# Antibody Fv variants against a YCII-related domain-containing protein

The target was a YCII-related domain-containing protein from Pseudomonadota.

Target sequence: MLYAVLFTDNLQSASARGRLMPEHLAFLHAHREHIQAAGPLLETSNEQSAGGLWLVEADSADRVLQLVHDDPFWPSGLRESFRILQWRQVFVRDSNGSIA

Starting Fv, numbered sequentially along each chain: VH: QVQLQETGGGLVQPGASMKLSCKASGFTLTSYPMYWVRQRPGQGLEWVAWIRFFDGDTDYNDKVKGRATITRDTSSNTAYLQMSSLTSEDTAVYYCARYKSSALYWGQGTTVTVSS VL: DIVLTQTPLTLPVSPGQRATISCRASQSLQLNNVDYLQWYQQKPGQPPKLLVYWASRLESGVPARFSGSGSGTDFTLTIHPVEPEDFATYFCQQLSKMTLTFGGGTKLEIK

The two are predicted to dock like this:
Amino acid sequence: MLYAVLFTDNLQSASARGRLMPEHLAFLHAHREHIQAAGPLLETSNEQSAGGLWLVEADSADRVLQLVHDDPFWPSGLRESFRILQWRQVFVRDSNGSIA
Amino acid sequence: QVQLQETGGGLVQPGASMKLSCKASGFTLTSYPMYWVRQRPGQGLEWVAWIRFFDGDTDYNDKVKGRATITRDTSSNTAYLQMSSLTSEDTAVYYCARYKSSALYWGQGTTVTVSS
Amino acid sequence: DIVLTQTPLTLPVSPGQRATISCRASQSLQLNNVDYLQWYQQKPGQPPKLLVYWASRLESGVPARFSGSGSGTDFTLTIHPVEPEDFATYFCQQLSKMTLTFGGGTKLEIK
Repeated sequence: MLYAVLFTDNLQSASARGRLMPEHLAFLHAHREHIQAAGPLLETSNEQSAGGLWLVEADSADRVLQLVHDDPFWPSGLRESFRILQWRQVFVRDSNGSIA
Repeated sequence: QVQLQETGGGLVQPGASMKLSCKASGFTLTSYPMYWVRQRPGQGLEWVAWIRFFDGDTDYNDKVKGRATITRDTSSNTAYLQMSSLTSEDTAVYYCARYKSSALYWGQGTTVTVSS
Repeated sequence: DIVLTQTPLTLPVSPGQRATISCRASQSLQLNNVDYLQWYQQKPGQPPKLLVYWASRLESGVPARFSGSGSGTDFTLTIHPVEPEDFATYFCQQLSKMTLTFGGGTKLEIK
């Protein structure tokens, strides 16, 4: 199952992000069989931070929930909230997958 | 295998200091907070202190604030709890515990007895 | 500070029966549709052992006769059927940000 995770970040913890980034990236790499993509979101109108997004392949939403809580960004307080959504892809363009 | 091993307990005199150690194996302390929790004889569980390893931030229960210090040695994968001015109310089993998914996973504990 | 109040303090039951233990929080433990309440079992001379996390999720290796329920401020641990090895003390615990609190405990005793 593919899941999307939308994060809202705590603005008061922004300085800790830089200090914790190496550990966050190591976490993402260690779970790369599940976490397919991860990165910050920006407002298109003013480029202000708009949280983050993960795309996660997992057997259940509970597995995704464990990954959210095991990321160093969570117990540090950098993430204010999250929303886990199952993403049913109807169309994927240009994945090596010309369907042949 | 993730394991936590507390050491440094024993008999101490009132007014003395102690230093407890918690050695972690099977995971690295730098990414996650660690907790010290104690249990006085016949009583429940009481949080003592936590440390957030990436920046070294700490906090303490009001009962020990001012006489307790939690520190770390990342090279030995070990956390420490030092307490001074011990009284009989500090007699307890002291556990270290690691955070995972908002739950705690506990060491075996080390017993501190403050003779009065 | 969040206070956790467990009832009863002592619960006598016979093996094979249902045991029901309550934990009430002084404020809601729910954030992001997750209830941050855990249940632990502790036998004399042993550290606490995790049974249930996030109110209702059973820890790996814990028998299915244990279950957690509840939301917000009111939570329940249920053991059915009670087995002889289940006579122990049970604690609820919350972790809000970095601060821990524990319930006072419920001693499950043979009737």

All structures and outcomes below are model predictions, and none was checked by experiment.

## Step 1: heavy Y32H, light S56N and light K97R

Heavy Tyr32 lay against target Asp70 and hydrogen-bonded to its backbone, while light Ser56 and Lys97 made no lasting target contact. Computed binding went up, and this became the working design.

Light Arg97 rested on target Trp74 and hydrogen-bonded to the backbone of target Arg79 and Glu80. Heavy His32 still touched Asp70 without the hydrogen bond, light Asn56 stayed unengaged, and heavy Tyr99 left target Pro75. Arginine's broad guanidinium group plausibly helped, although no swap was isolated.

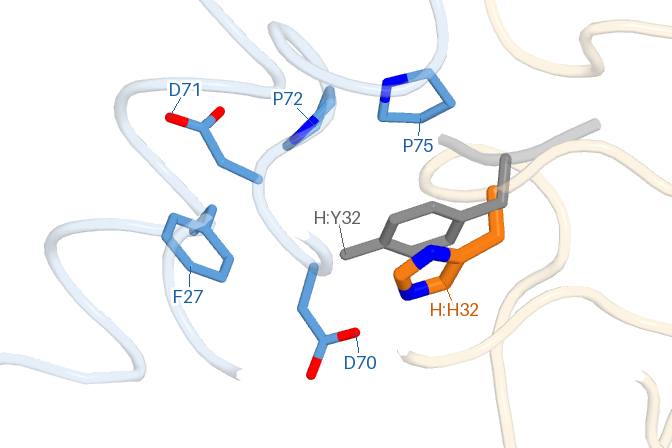
Heavy Y32H near target Asp70, Pro72 and Pro75, with the old side chain gray, the new one orange and target residues blue. Each close-up shows one of several predicted models, with close polar atoms joined by dashes; only those that persist from model to model count as bonds in the text.

## Step 2: light Y36V and Y53S

Light Tyr36 leaned on and hydrogen-bonded to target His69, and light Tyr53 hydrogen-bonded to target Gln66. Predicted binding was far weaker, and both tyrosines were kept.

The variant could not be placed reliably. Valine and serine were probably too short to reach this target helix.

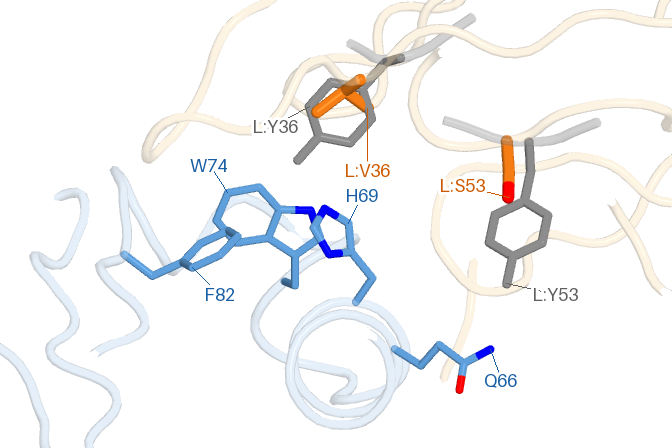
Light Y36V and Y53S beside target Gln66 and His69.

## Step 3: light Y36N and R97L

Light Tyr36 engaged target His69, while light Arg97 held target Trp74 and the Arg79–Glu80 backbone. The calculation strongly disfavored the pair, which was dropped.

No dependable complex emerged. Asparagine lacks tyrosine's ring and reach, and leucine's side chain cannot hydrogen-bond, so either swap could have been responsible.

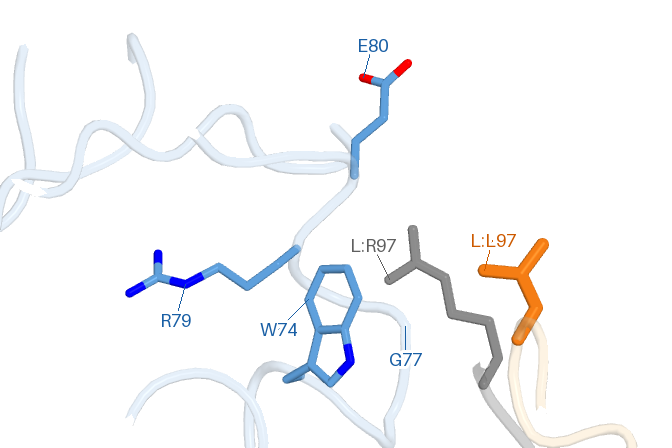
Light R97L with target Trp74, Arg79 and Glu80.

## Step 4: heavy S31D, heavy H32R and light W54T

Heavy Ser31 grazed target Glu23 and Pro72, heavy His32 touched target Asp70, and light Trp54 covered target Leu65, Gln66 and His69. The variant scored far below the working design and was discarded.

Its binding mode was uncertain. Losing the large indole surface could have mattered, as could placing an aspartate near acidic Glu23.

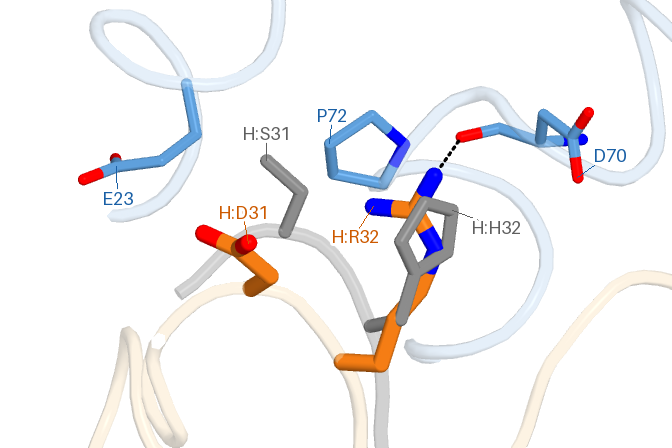
Heavy S31D and H32R near target Glu23, Asp70 and Pro72.

## Step 5: heavy P33I

Heavy Pro33, in CDR-H1, sat against target Pro75. Predicted binding was stronger with isoleucine, which was carried forward.

Ile33 kept that contact, light Arg97 gained a hydrogen bond to the target Trp74 backbone, and heavy His32 left target Asp70. The branched nonpolar side chain may have fitted the target's proline ring more closely.

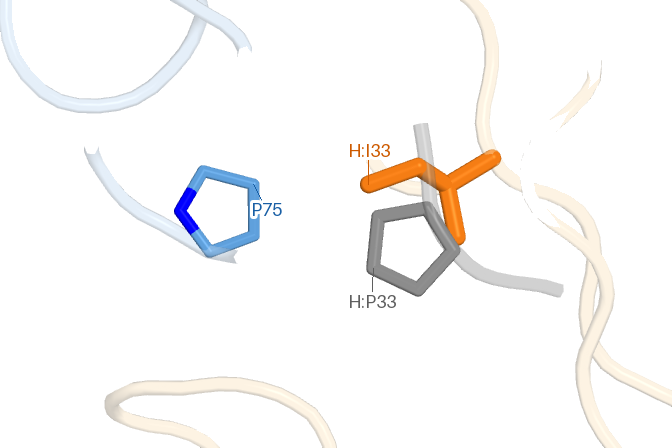
Heavy P33I next to target Pro75.

## Step 6: light S96N and M98T

In CDR-L3, light Ser96 hydrogen-bonded through its backbone to target Trp74, and light Met98 touched target Pro75. The calculation favored these swaps, and both joined the working design.

Asn96 had no persistent target contact, but Thr98 hydrogen-bonded to the Pro75 backbone and light Arg97 now also lay against Pro75. A short hydroxyl side chain may have suited that backbone carbonyl, though the swaps were not separated.

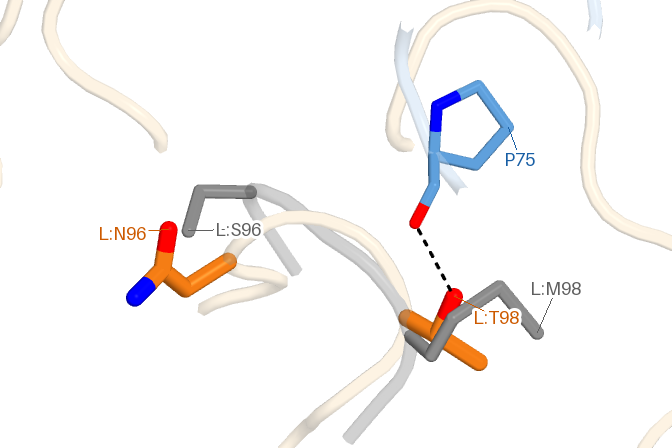
Light S96N and M98T near target Pro75.

## Step 7: heavy S101R

Heavy Ser101, in CDR-H3, hydrogen-bonded to target Asp70 through both backbone and side chain. Computed binding went down sharply, so serine stayed.

Arg101 formed a salt bridge with Asp70 and touched target Gln66 and His69, but approached the like-charged target Arg63. Heavy Lys100 lost its own salt bridge to Asp70, heavy Tyr99 its hydrogen bond to the His69 backbone, and heavy Phe54 its contact with target Pro72. Heavy Asp55 gained a salt bridge with target Arg19. Bulk and charge repulsion probably disrupted a site suited to a small polar residue.

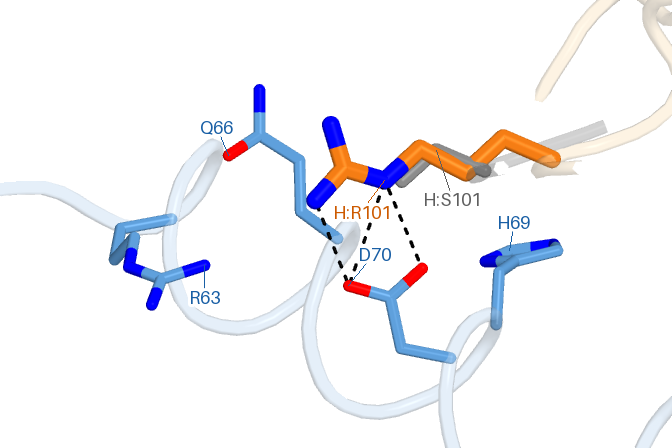
Heavy S101R among target Arg63, Gln66, His69 and Asp70.

## Step 8: light T98P

Light Thr98 hydrogen-bonded to the target Pro75 backbone. The proline variant scored below the working design and was not retained.

Pro98 made no stable target contact, and light Arg97 lost its bond to the target Glu80 backbone. Proline cannot donate a hydrogen bond, and its rigidity may also have shifted the loop.

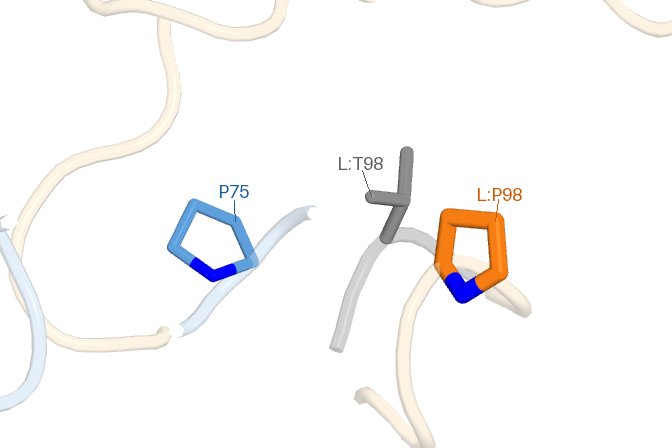
Light T98P beside target Pro75.

## Step 9: heavy F54L and K100N

Heavy Phe54 nestled against target Leu20, Glu23, Pro72 and Pro75, and heavy Lys100 formed a salt bridge with target Asp70. Predicted binding became much weaker, and neither swap was kept.

The model found no convincing arrangement. A smaller nonpolar surface, the missing positive charge, or both could explain the drop.

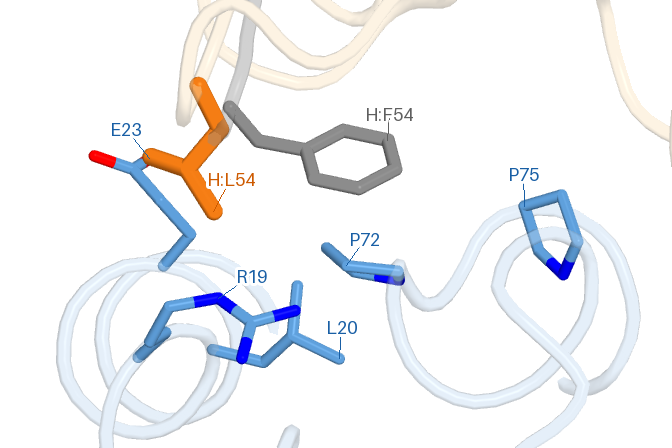
Heavy F54L, overlaid on the earlier design's pose, with target Leu20, Glu23, Pro72 and Pro75.

## Step 10: heavy S101A

This swap removed the hydroxyl through which heavy Ser101 bonded to target Asp70. It was heavily disfavored by the calculation, leaving the working design unchanged.

Ala101 kept only the backbone bond to Asp70. Heavy Tyr99 lost its bond to target His69, and light Arg97 and Thr98 lost their hold on target Pro75. Taken with S101R, this suggested that small size was not enough and that the hydroxyl helped position the wider interface.

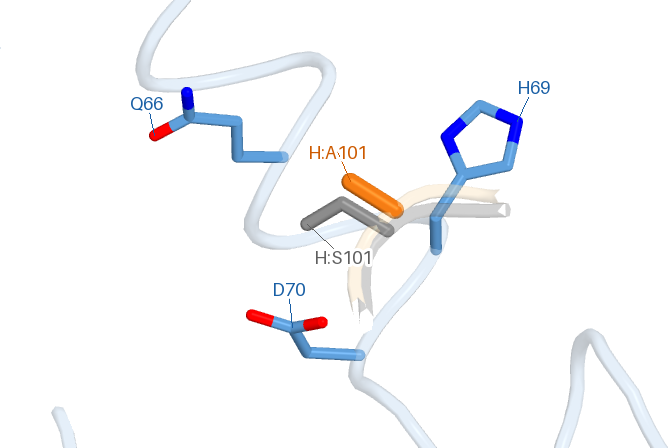
Heavy S101A near target Gln66, His69 and Asp70.

## Step 11: heavy R52F

Heavy Arg52, in CDR-H2, rested against target Ser76. With phenylalanine, computed binding went down steeply, and arginine was retained.

Phe52 touched both Ser76 and target Pro75, and heavy Asp55 paired with target Arg19. However, heavy Phe54 and light Thr98 both lost their contacts with Pro75. The rigid ring may have displaced better-placed neighbors.

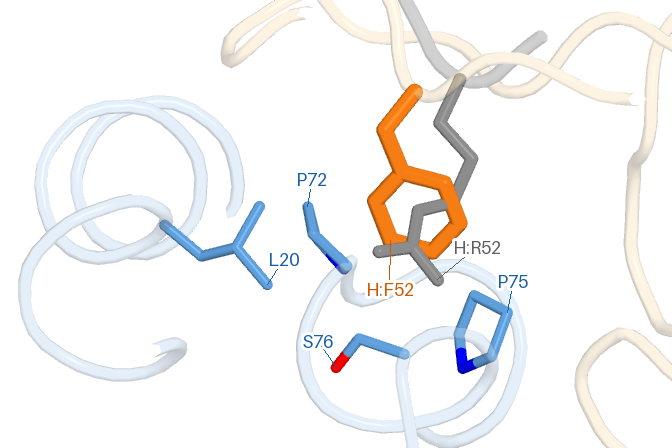
Heavy R52F with target Pro75 and Ser76.

## Step 12: heavy I33S, heavy F54G and light N32H

Heavy Ile33 touched target Pro75, and heavy Phe54 spanned target Leu20, Glu23, Pro72 and Pro75. Light Asn32 lay along target Ser81 and Phe82, hydrogen-bonding to the latter's backbone. The combination scored far below the working design and was set aside.

No trustworthy pose was obtained. Stripping nonpolar surface from around Pro75 was a plausible cause, but the light-chain swap may have contributed.

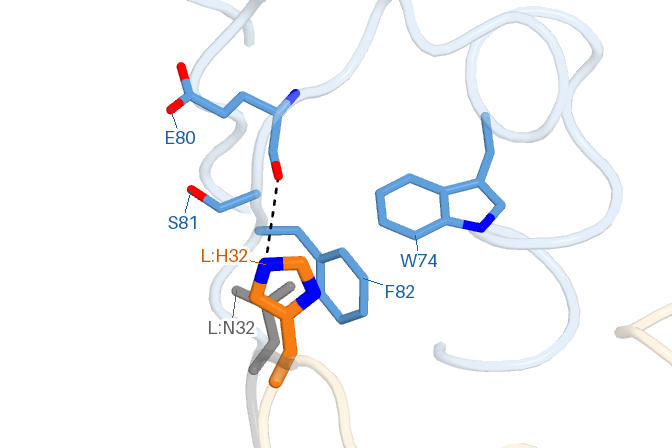
Light N32H near target Glu80, Ser81 and Phe82.

## Step 13: heavy Y99Q

Heavy Tyr99 hydrogen-bonded to the target His69 backbone. Glutamine made predicted binding much weaker and was not adopted.

Gln99 did not hold on to the target. Heavy Lys100 lost its salt bridge and heavy Ser101 its backbone bond to target Asp70, while heavy Phe54 left target Pro75. Tyrosine's ring may have both braced CDR-H3 and positioned its hydroxyl.

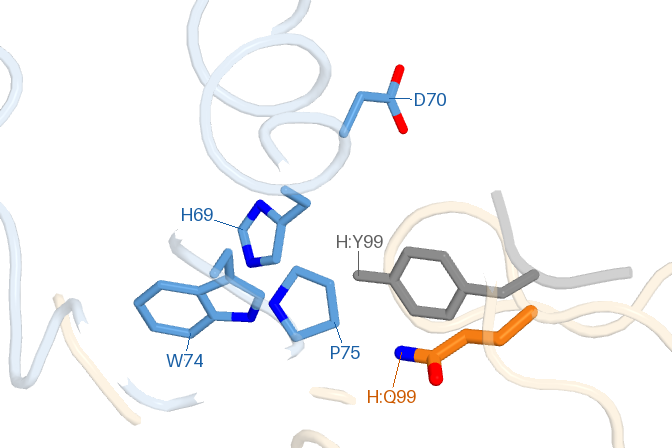
Heavy Y99Q with target His69, Asp70, Trp74 and Pro75.

## Step 14: heavy F54W

Heavy Phe54 contacted target Leu20, Glu23, Pro72 and Pro75. The calculation disfavored tryptophan, so phenylalanine remained.

Trp54 touched the same residues, but light Thr98 lost its bond to the Pro75 backbone. The contacts did not clearly explain the decline, though the larger ring may have nudged the target.

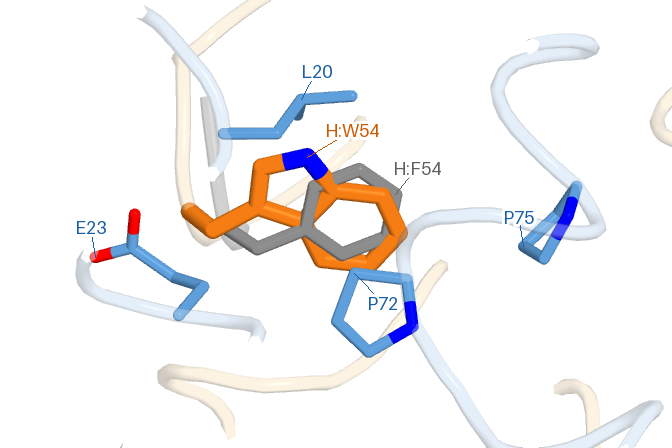
Heavy F54W against target Leu20, Glu23, Pro72 and Pro75.

## Step 15: heavy Y99W

Tryptophan replaced heavy Tyr99, which bonded to the target His69 backbone. Computed binding went down, and tyrosine was kept.

Trp99 lay against His69 without the hydrogen bond, and light Arg97 and Thr98 lost contact with target Pro75. The penalty was milder than with glutamine, suggesting that an aromatic ring did part of tyrosine's job.

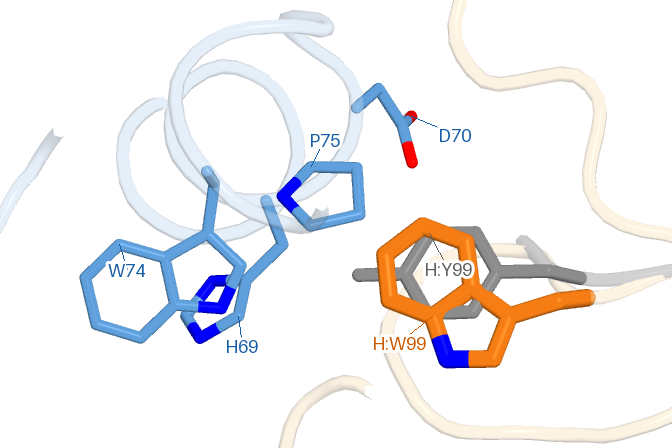
Heavy Y99W near target His69, Asp70, Trp74 and Pro75.

## The resulting design and the target's preferences

The best design came from step 6 and carried heavy Y32H and P33I with light S56N, S96N, K97R and M98T. It scored far above the starting Fv, with moderate confidence in its predicted interface.

Final sequence: VH: QVQLQETGGGLVQPGASMKLSCKASGFTLTSHIMYWVRQRPGQGLEWVAWIRFFDGDTDYNDKVKGRATITRDTSSNTAYLQMSSLTSEDTAVYYCARYKSSALYWGQGTTVTVSS VL: DIVLTQTPLTLPVSPGQRATISCRASQSLQLNNVDYLQWYQQKPGQPPKLLVYWANRLESGVPARFSGSGSGTDFTLTIHPVEPEDFATYFCQQLNRTTLTFGGGTKLEIK

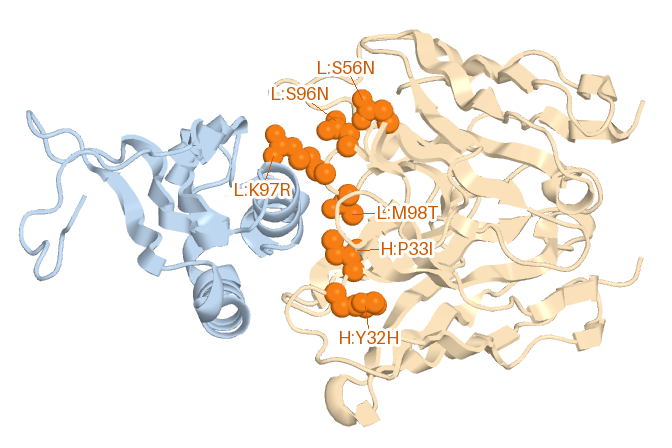
The final complex, with the target pale blue, the Fv pale orange and side chains that differ from the start as orange spheres.

Around target His69 and Asp70, the predictions favored precisely placed hydrogen bonds from heavy Tyr99 and Ser101. Around target Pro75 and Ser76, they favored nonpolar heavy Ile33, a phenyl ring at heavy 54, arginine at heavy 52 and a hydrogen-bond donor such as light Thr98.

Other predicted preferences rested on combined swaps: positive heavy Lys100 at target Asp70, light Arg97 at target Trp74 and the Arg79–Glu80 backbone, light Asn32 at target Phe82, and aromatic light Tyr36, Tyr53 and Trp54 along the target's Leu65–His69 helix.

The calculations argued against shrinking these aromatics, removing the heavy Ser101 hydroxyl, putting proline at light 98, bringing positive charge near target Arg63, or introducing a new or larger ring at heavy 52, 54 or 99.